Interviewer: The target is an ArsR/SmtB family transcription factor from Thiomicrorhabdus: MSELQQSAQFFKALSEPVRLRILNLLLHSDAEICVCALIEALDIPQSVISRHLAYLRKAELVQARREGVWMHYSLHAQMPTMYRSVLAEFKRGSLSEPQLKADFDKIGCVLCVSA

The starting minibinder is: QSLAEIIFYNASAEAWDIFFDNNDDLGDDEYREAYEEVDEMIEELFKNATSEKERDEAIEKFREFLENQ

Backbone model:
């Protein structure tokens, strides 16, 4: 895959609102987030979230770790500088968007209760 | 979230990872009839899995489903 095609794939991955909502939560988290917490926080059908997580993993924006029956997600450890710069800019402004702020507040509540 | 839901949600996430690993490109992000078929197979294979062993058995059946498409 050429660098141009990789860049196009990257921007295509960011063009879907559900994937942006997932990335927002991962970008603001210091730790992995399990799929169950993402499903509860986002209030989107589970199959939709699972498919978009797999999309993001295949696009190398997130990574998955299995622990027994659990699947944990985090930002991919190795991203091109351009990807990291774009995601950093998205993160910087993201919580001014009402839906992304609501998701952020909800996941904080979800993780606190489950601890 | 019950133990059954926890097992199902996590297994569904892994099944979708396997699906995308079985494809060389991400393709069009728009609706594809393959997504409906995958969702139906996941529901069928994982709906009664209540243990890690049953989950792993269902994962292997899901791999077989993908090989036969």

Designer: Every structure and every verdict on binding here is computed, not measured.

Interviewer: What does Glu14Asp + Asp17Trp + Asp29Asn + Tyr35Gln do to the binder?

Designer: This candidate is predicted to bind far more weakly. Glu14 and Asp17, in the first helix, originally form salt bridges with the target's Arg66 and Arg57. Shortening one acid and replacing the other with a bulky ring may disrupt both, but no reliable complex emerges to show it.

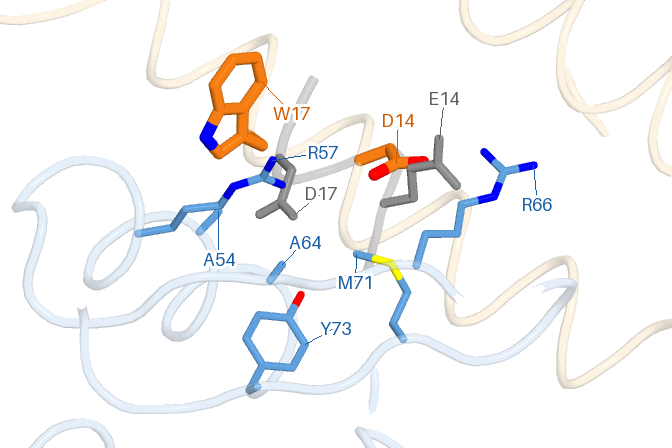
Asp17Trp and Glu14Asp near target Arg57 and Arg66, with old side chains gray, new ones orange and target residues blue. Here and below, any dashes link polar atoms that lie close in one sampled model; the text goes by what most predictions agree on, which may be fewer bonds.

Interviewer: And Asp24Pro + Asp56Thr?

Designer: The pair is computed to be strongly unfavorable. Asp56, in the third helix, pairs with target Arg66, a salt bridge that uncharged threonine cannot make. The loop proline only grazes target Gln9, and the binder shifts position. Either swap could be responsible.

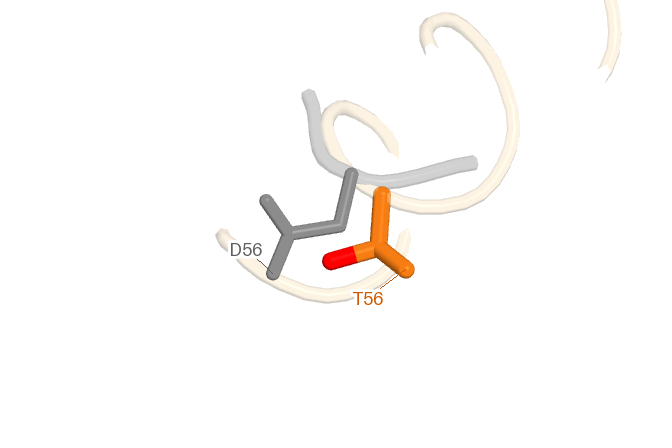
Asp56Thr, with the old binder overlaid on the new pose and no target residue near enough to draw.

Interviewer: How about Asn10Phe + Ser12His + Asp28Glu + Glu52Ser?

Designer: That is expected to be a much weaker binder, with no dependable pose. Asn10 hydrogen-bonds to the target's Met71 backbone, which phenylalanine's side chain cannot do. Ser12's bond to target Gln46 and Glu52's salt bridge to target Arg66 are also at stake.

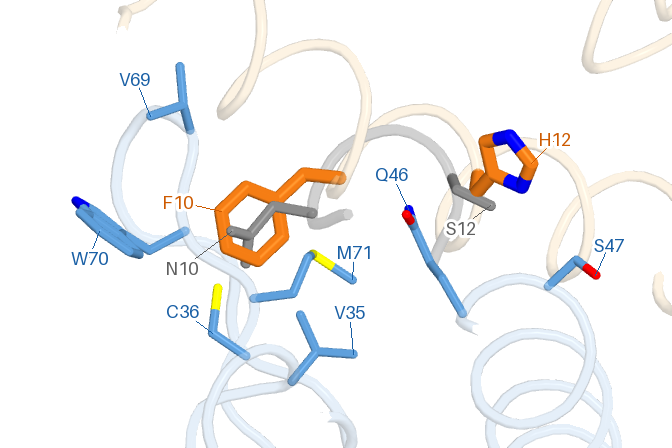
Asn10Phe and Ser12His beside target Gln46, Val69, Trp70 and Met71.

Interviewer: What happens with Gln1His + Asn23Asp?

Designer: The change is predicted to be neutral, so the starting sequence remains the working design. These loop residues give up hydrogen bonds to the target's Cys36 and Lys58 and keep only glancing contact, suggesting that neither bond is essential.

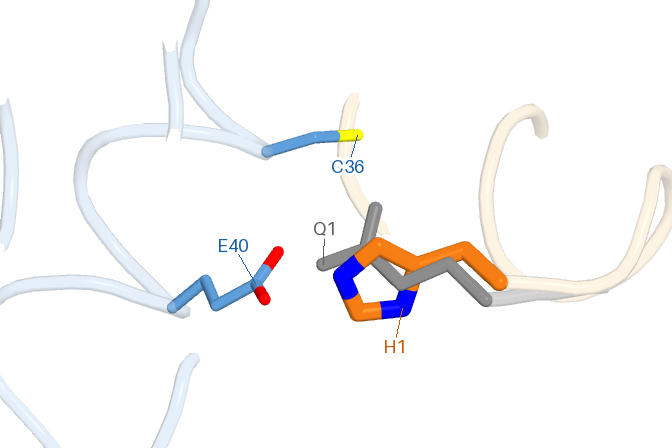
Gln1His near target Cys36 and Glu40.

Interviewer: And Ser12Thr + Asp21Tyr?

Designer: Together they are predicted to be highly deleterious. Threonine keeps the hydrogen bond to target Gln46. Tyrosine rests against the target's Arg57 and Lys58 but forfeits Asp21's salt bridge to Arg57, and the pose moves. Packing may be a poor substitute for that charge pair, though threonine's extra methyl could also matter.

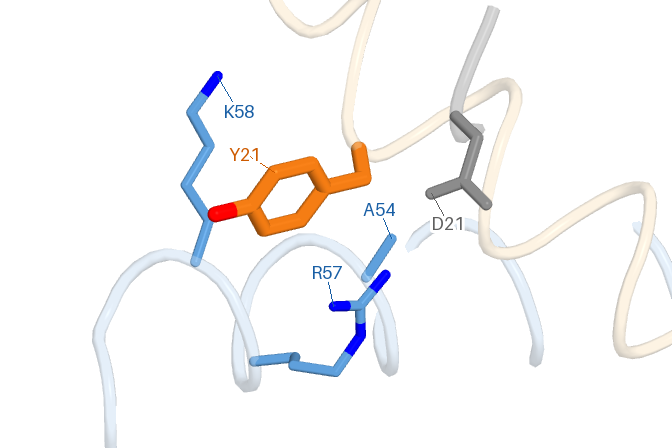
Asp21Tyr beside target Arg57 and Lys58, with the old binder overlaid on the new pose.

Interviewer: What about Ala13Met + Glu14Asn + Trp16Tyr + Leu26Trp?

Designer: The candidate is predicted to bind much more weakly, and its placement is uncertain. Ala13 sits against target Val35, where methionine might be too large. Loop residue Leu26, nestled against the target's Tyr55 and Lys58, also grows, so crowding is plausible but unproven.

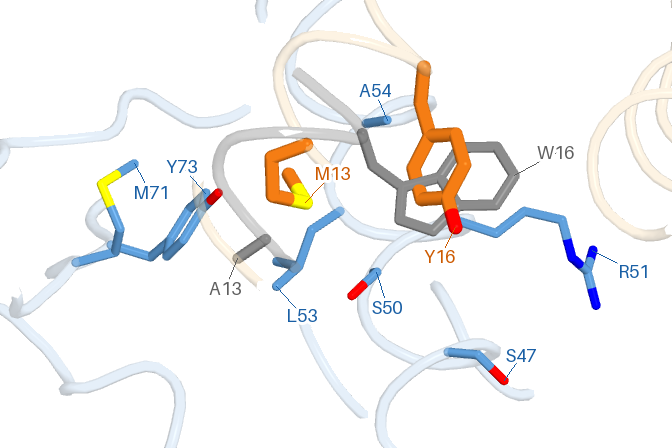
Trp16Tyr and Ala13Met near target Ser50, Arg51, Leu53 and Met71.

Interviewer: How does Glu14Leu + Trp16Tyr + Arg55Phe + Glu67Asp fare?

Designer: It is expected to be a stronger binder and becomes the working design. Binder Arg55 had placed a positive charge near target Arg66. Phenylalanine removes that repulsion and lies against the target's Arg66 and Val69, while Leu14 trades a salt bridge for packing on Arg66 and keeps touching Met71. Arginine's long stem can support such nonpolar contacts.

Tyr16 preserves tryptophan's contacts with target Ser50 and Arg51, and the binder's Ser12 and Ala13 gain hydrogen bonds to Ser50. Asp67 stays clear of the target, and Glu52 loses its salt bridge. No single swap can claim the gain.

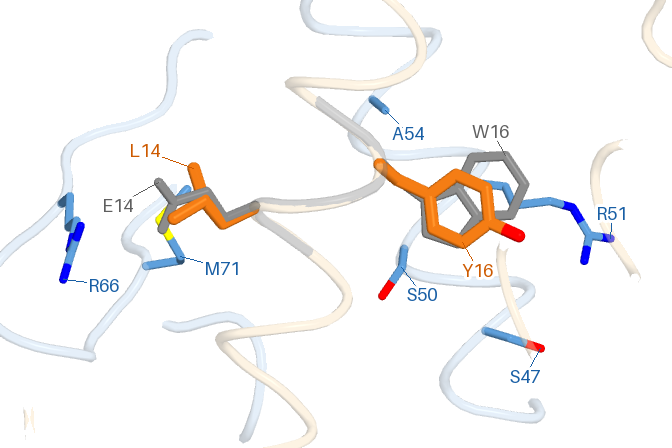
Trp16Tyr and Glu14Leu against target Ser50, Arg51, Arg66 and Met71.

Interviewer: What does Phe8Asn + Asp39Pro + Phe55Tyr + Asp56Lys do from there?

Designer: The set is computed to be very unfavorable, and no credible complex forms. Lys56 turns the acid paired with target Arg66 into a like charge, Asn8 removes a ring that leaned on target Gln46, and proline may distort the second helix. Any of these could contribute.

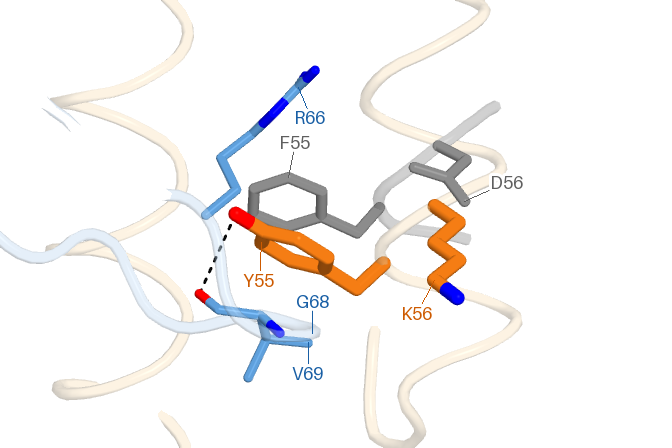
Phe55Tyr and Asp56Lys near target Arg66, Gly68 and Val69.

Interviewer: And Gly27Ile + Glu52Tyr?

Designer: Those are predicted to be strongly deleterious. Glu52 rests on the target's Gly68 and Val69 loop, whereas tyrosine finds no stable contact. Position 27 engages the target in neither version, though replacing a flexible glycine might strain the binder's own loop.

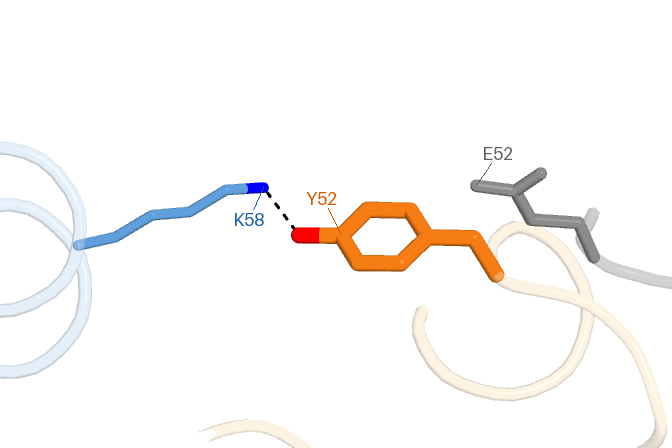
Glu52Tyr, with the old binder overlaid on the new pose and target Lys58 drawn.

Interviewer: What about Ala15Ser + Tyr35Ser?

Designer: This candidate is predicted to bind more tightly, and both swaps join the working design. Position 15 has no lasting target contact before or after. In the second helix, Ser35 largely gives up tyrosine's packing on target Arg51, but binder Arg32 takes up that contact and binder Asp39 hydrogen-bonds to target Ser47. The smaller side chain may let its neighbors settle closer.

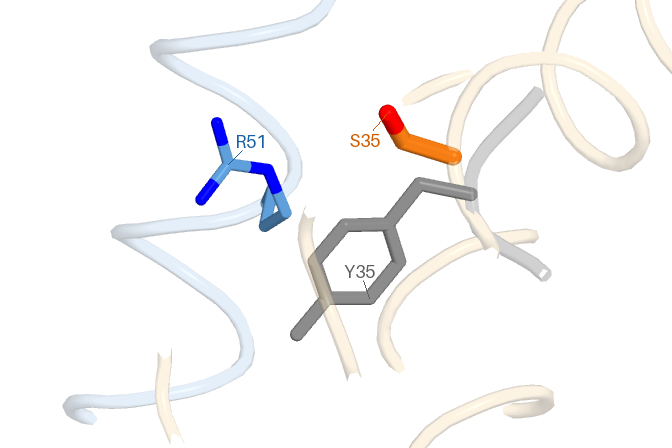
Tyr35Ser beside target Arg51.

Interviewer: How about Ala13Gly + Tyr16Asp?

Designer: It is expected to be a far weaker binder, lacking a trustworthy pose. Glycine removes the methyl that touches the target's Val35 and Met71, and aspartate removes the ring covering its Ser50 and Arg51. Both also tend to favor helices less, so packing and fold may suffer together.

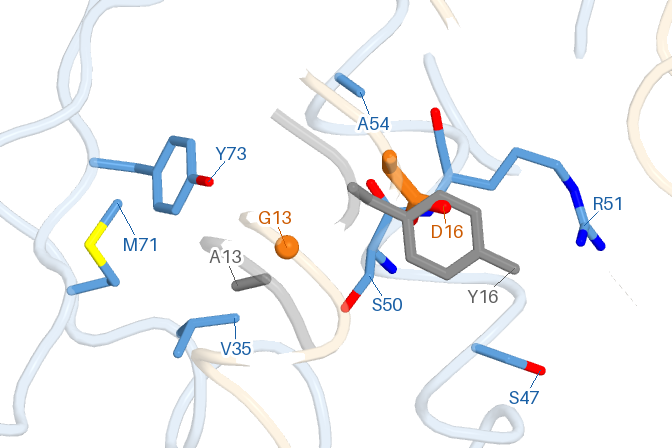
Tyr16Asp and Ala13Gly near target Val35, Ser50, Arg51 and Met71.

Interviewer: And Tyr9Asn + Glu36Pro?

Designer: The pair is computed to be highly unfavorable. Tyr9 spans the target's Cys36, Ile39 and Gln46, while asparagine here reaches only Ile39. Position 36 of the binder makes no regular target contact, but a proline inside the second helix could bend it and disturb the interface indirectly.

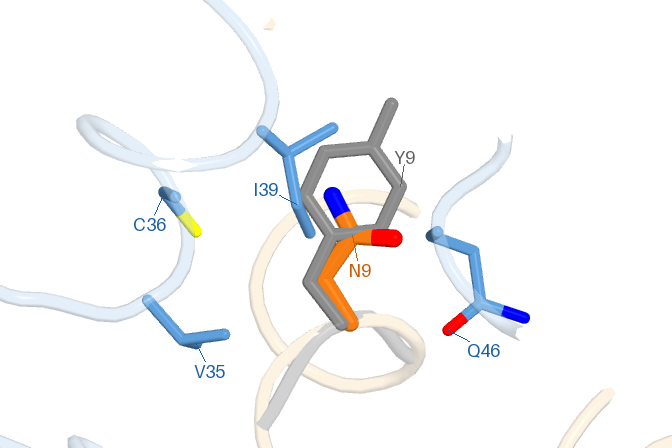
Tyr9Asn near target Cys36, Ile39 and Gln46.

Interviewer: What comes of Asp17Arg + Asp25Tyr + Arg32Met + Phe55Lys?

Designer: The candidate is predicted to bind far more weakly, with no settled pose. Arg17 and Lys55 put positive charges where the working design meets the target's Arg57 and Arg66. Repulsion is a reasonable guess, although the other swaps cannot be excluded.

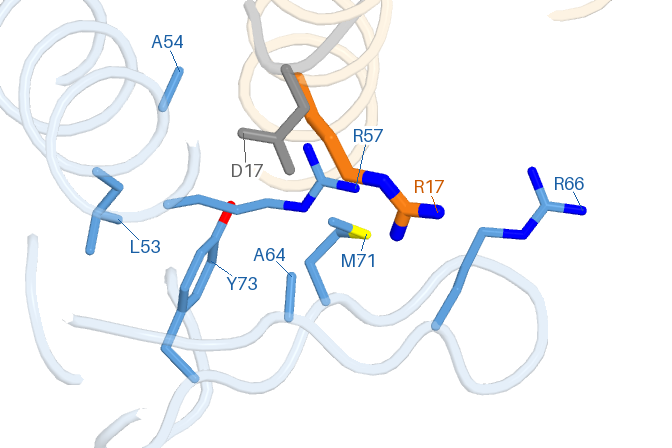
Asp17Arg near target Ala54, Arg57 and Arg66.

Interviewer: And Leu3Arg + Phe20Tyr?

Designer: That combination is predicted to be deleterious. Phe20, in the first helix, lies against the target's Arg51, Ala54, Tyr55 and Lys58. Tyrosine keeps most of this but exchanges packing on Arg51 for a hydrogen bond to its backbone. Position 3 stays off the target, so the contacts do not clearly explain the decline.

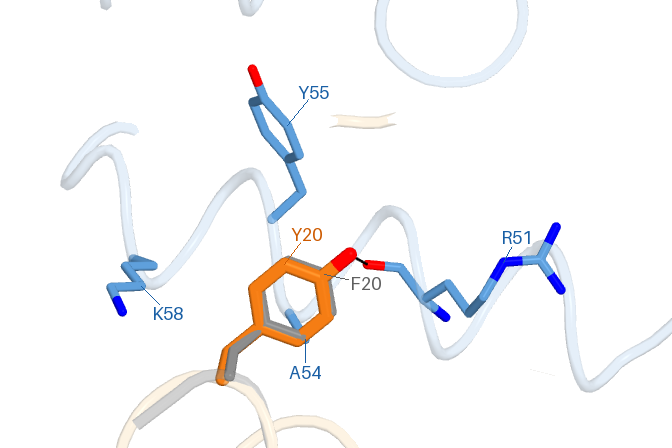
Phe20Tyr among target Arg51, Ala54, Tyr55 and Lys58.

Interviewer: How does Gln1Lys + Ser12Thr + Phe20Trp + Phe55Gly fare?

Designer: It is expected to be a much weaker binder. Gly55 abandons the target's Arg66 and Val69, Thr12 loses the hydrogen bonds to its Gln46 and Ser50, and Lys1 lets go of its Cys36. Trp20 no longer packs on target Arg51 or bonds to Lys58. The losses probably add up.

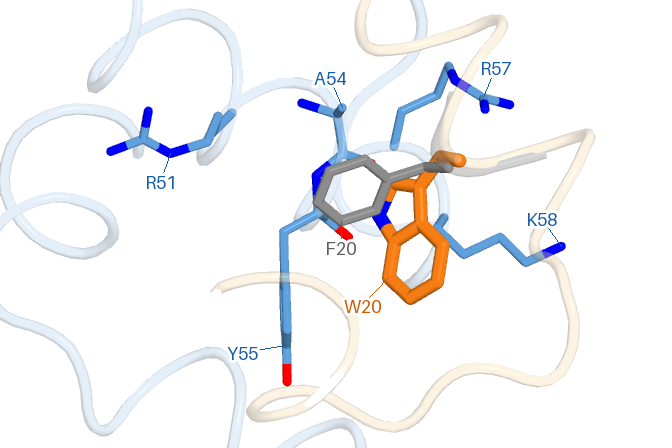
Phe20Trp beside target Arg51, Ala54, Tyr55 and Lys58.

Interviewer: What about Ala13Leu + Arg32Met?

Designer: These swaps are computed to be strongly unfavorable. Leucine extends to the target's Leu53 and Tyr73, and methionine keeps target Arg51 while adding His52. Yet the backbone bond from position 13 to target Ser50 disappears, as do binder contacts with target Cys36 and Arg66. Leucine may wedge the helix away, though it is not tested alone.

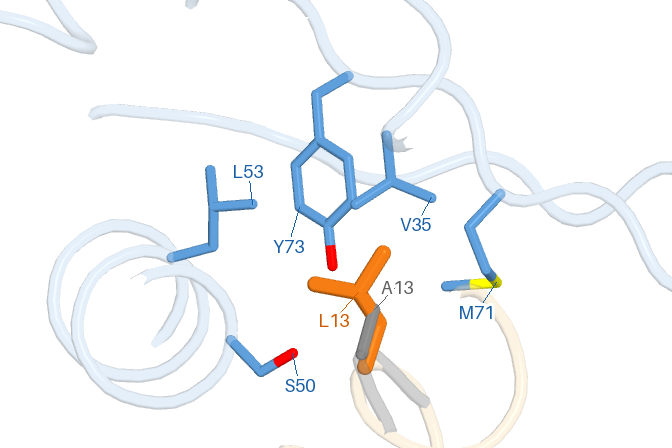
Ala13Leu among target Val35, Ser50, Leu53, Met71 and Tyr73.

Interviewer: And Tyr9Asn + Asp17Ile?

Designer: The result is predicted to be neutral, and the working design stands. Asn9 touches the target's Cys36 and Ile39. Ile17 loses the salt bridge and hydrogen bond to target Arg57 but still packs against it, and binder Asp25 gains a bond to target Gln9. Since Asn9 is tolerated here, Pro36 looks the likelier cause of the earlier drop.

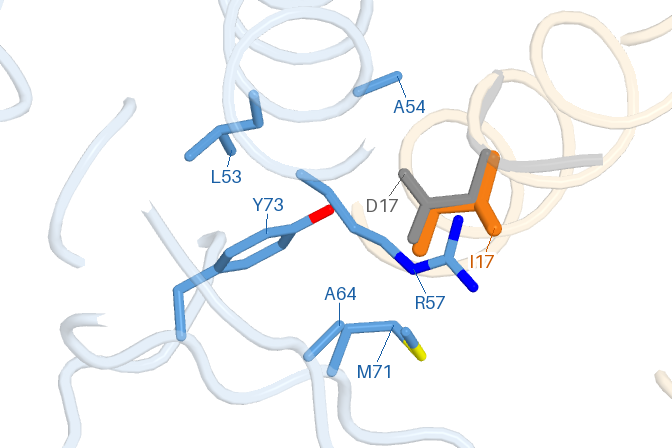
Asp17Ile near target Ala54 and Arg57.

Interviewer: What does Asp17Met + Asp28Phe + Arg32Trp + Glu52Thr do?

Designer: This candidate is predicted to bind more weakly. Met17 and Phe28 gain nonpolar contacts but give up salt bridges to the target's Arg57 and Arg19. Trp32 covers target Arg51 and His52, while Thr52 scarcely reaches target Val69. The binder's Ser12 and Asp39 also lose hydrogen bonds, which the added bulk apparently does not repay.

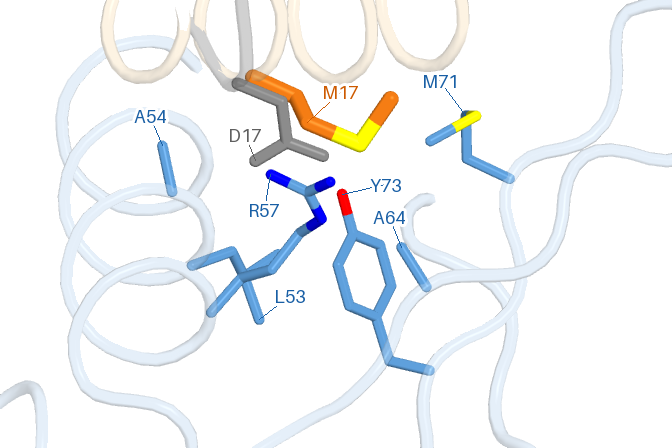
Asp17Met near target Arg57 and Met71.

Interviewer: Which design is best overall?

Designer: The one carrying Glu14Leu + Ala15Ser + Trp16Tyr + Tyr35Ser + Arg55Phe + Glu67Asp. It has a confidently modelled interface and is predicted to bind far more tightly than the start: QSLAEIIFYNASALSYDIFFDNNDDLGDDEYREASEEVDEMIEELFKNATSEKEFDEAIEKFREFLDNQ

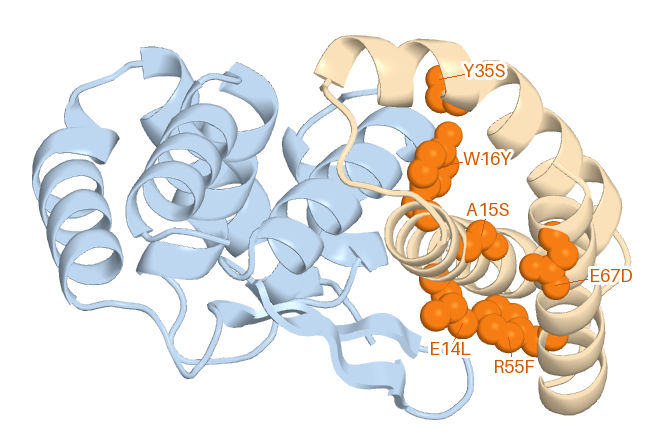
The final complex, with the target pale blue, the binder pale orange and side chains that differ from the start as orange spheres.

Interviewer: What does this target want from a binder?

Designer: The predictions favor a closely fitted first helix, though grouped swaps make individual preferences tentative. That means Asn10 bonding to the target's Met71 backbone, Ser12 reaching its Gln46 and Ser50, a small Ala13 against its Val35, and rings at binder positions 16 and 20 along its Ser50 to Lys58 stretch.

Around target Arg66, they favor nonpolar Leu14 and Phe55 alongside acidic Asp56, with Glu52 on the neighboring target loop. Binder Asp21 and Asp28 suit the target's Arg57 and Arg19, and a small residue at binder position 35 appears helpful. Binder positions 1, 9, 17 and 23 tolerate some change.

They argue against positive charges facing the target's arginines, proline within the second helix, and extra bulk at binder positions 13 and 20, even when it adds contacts.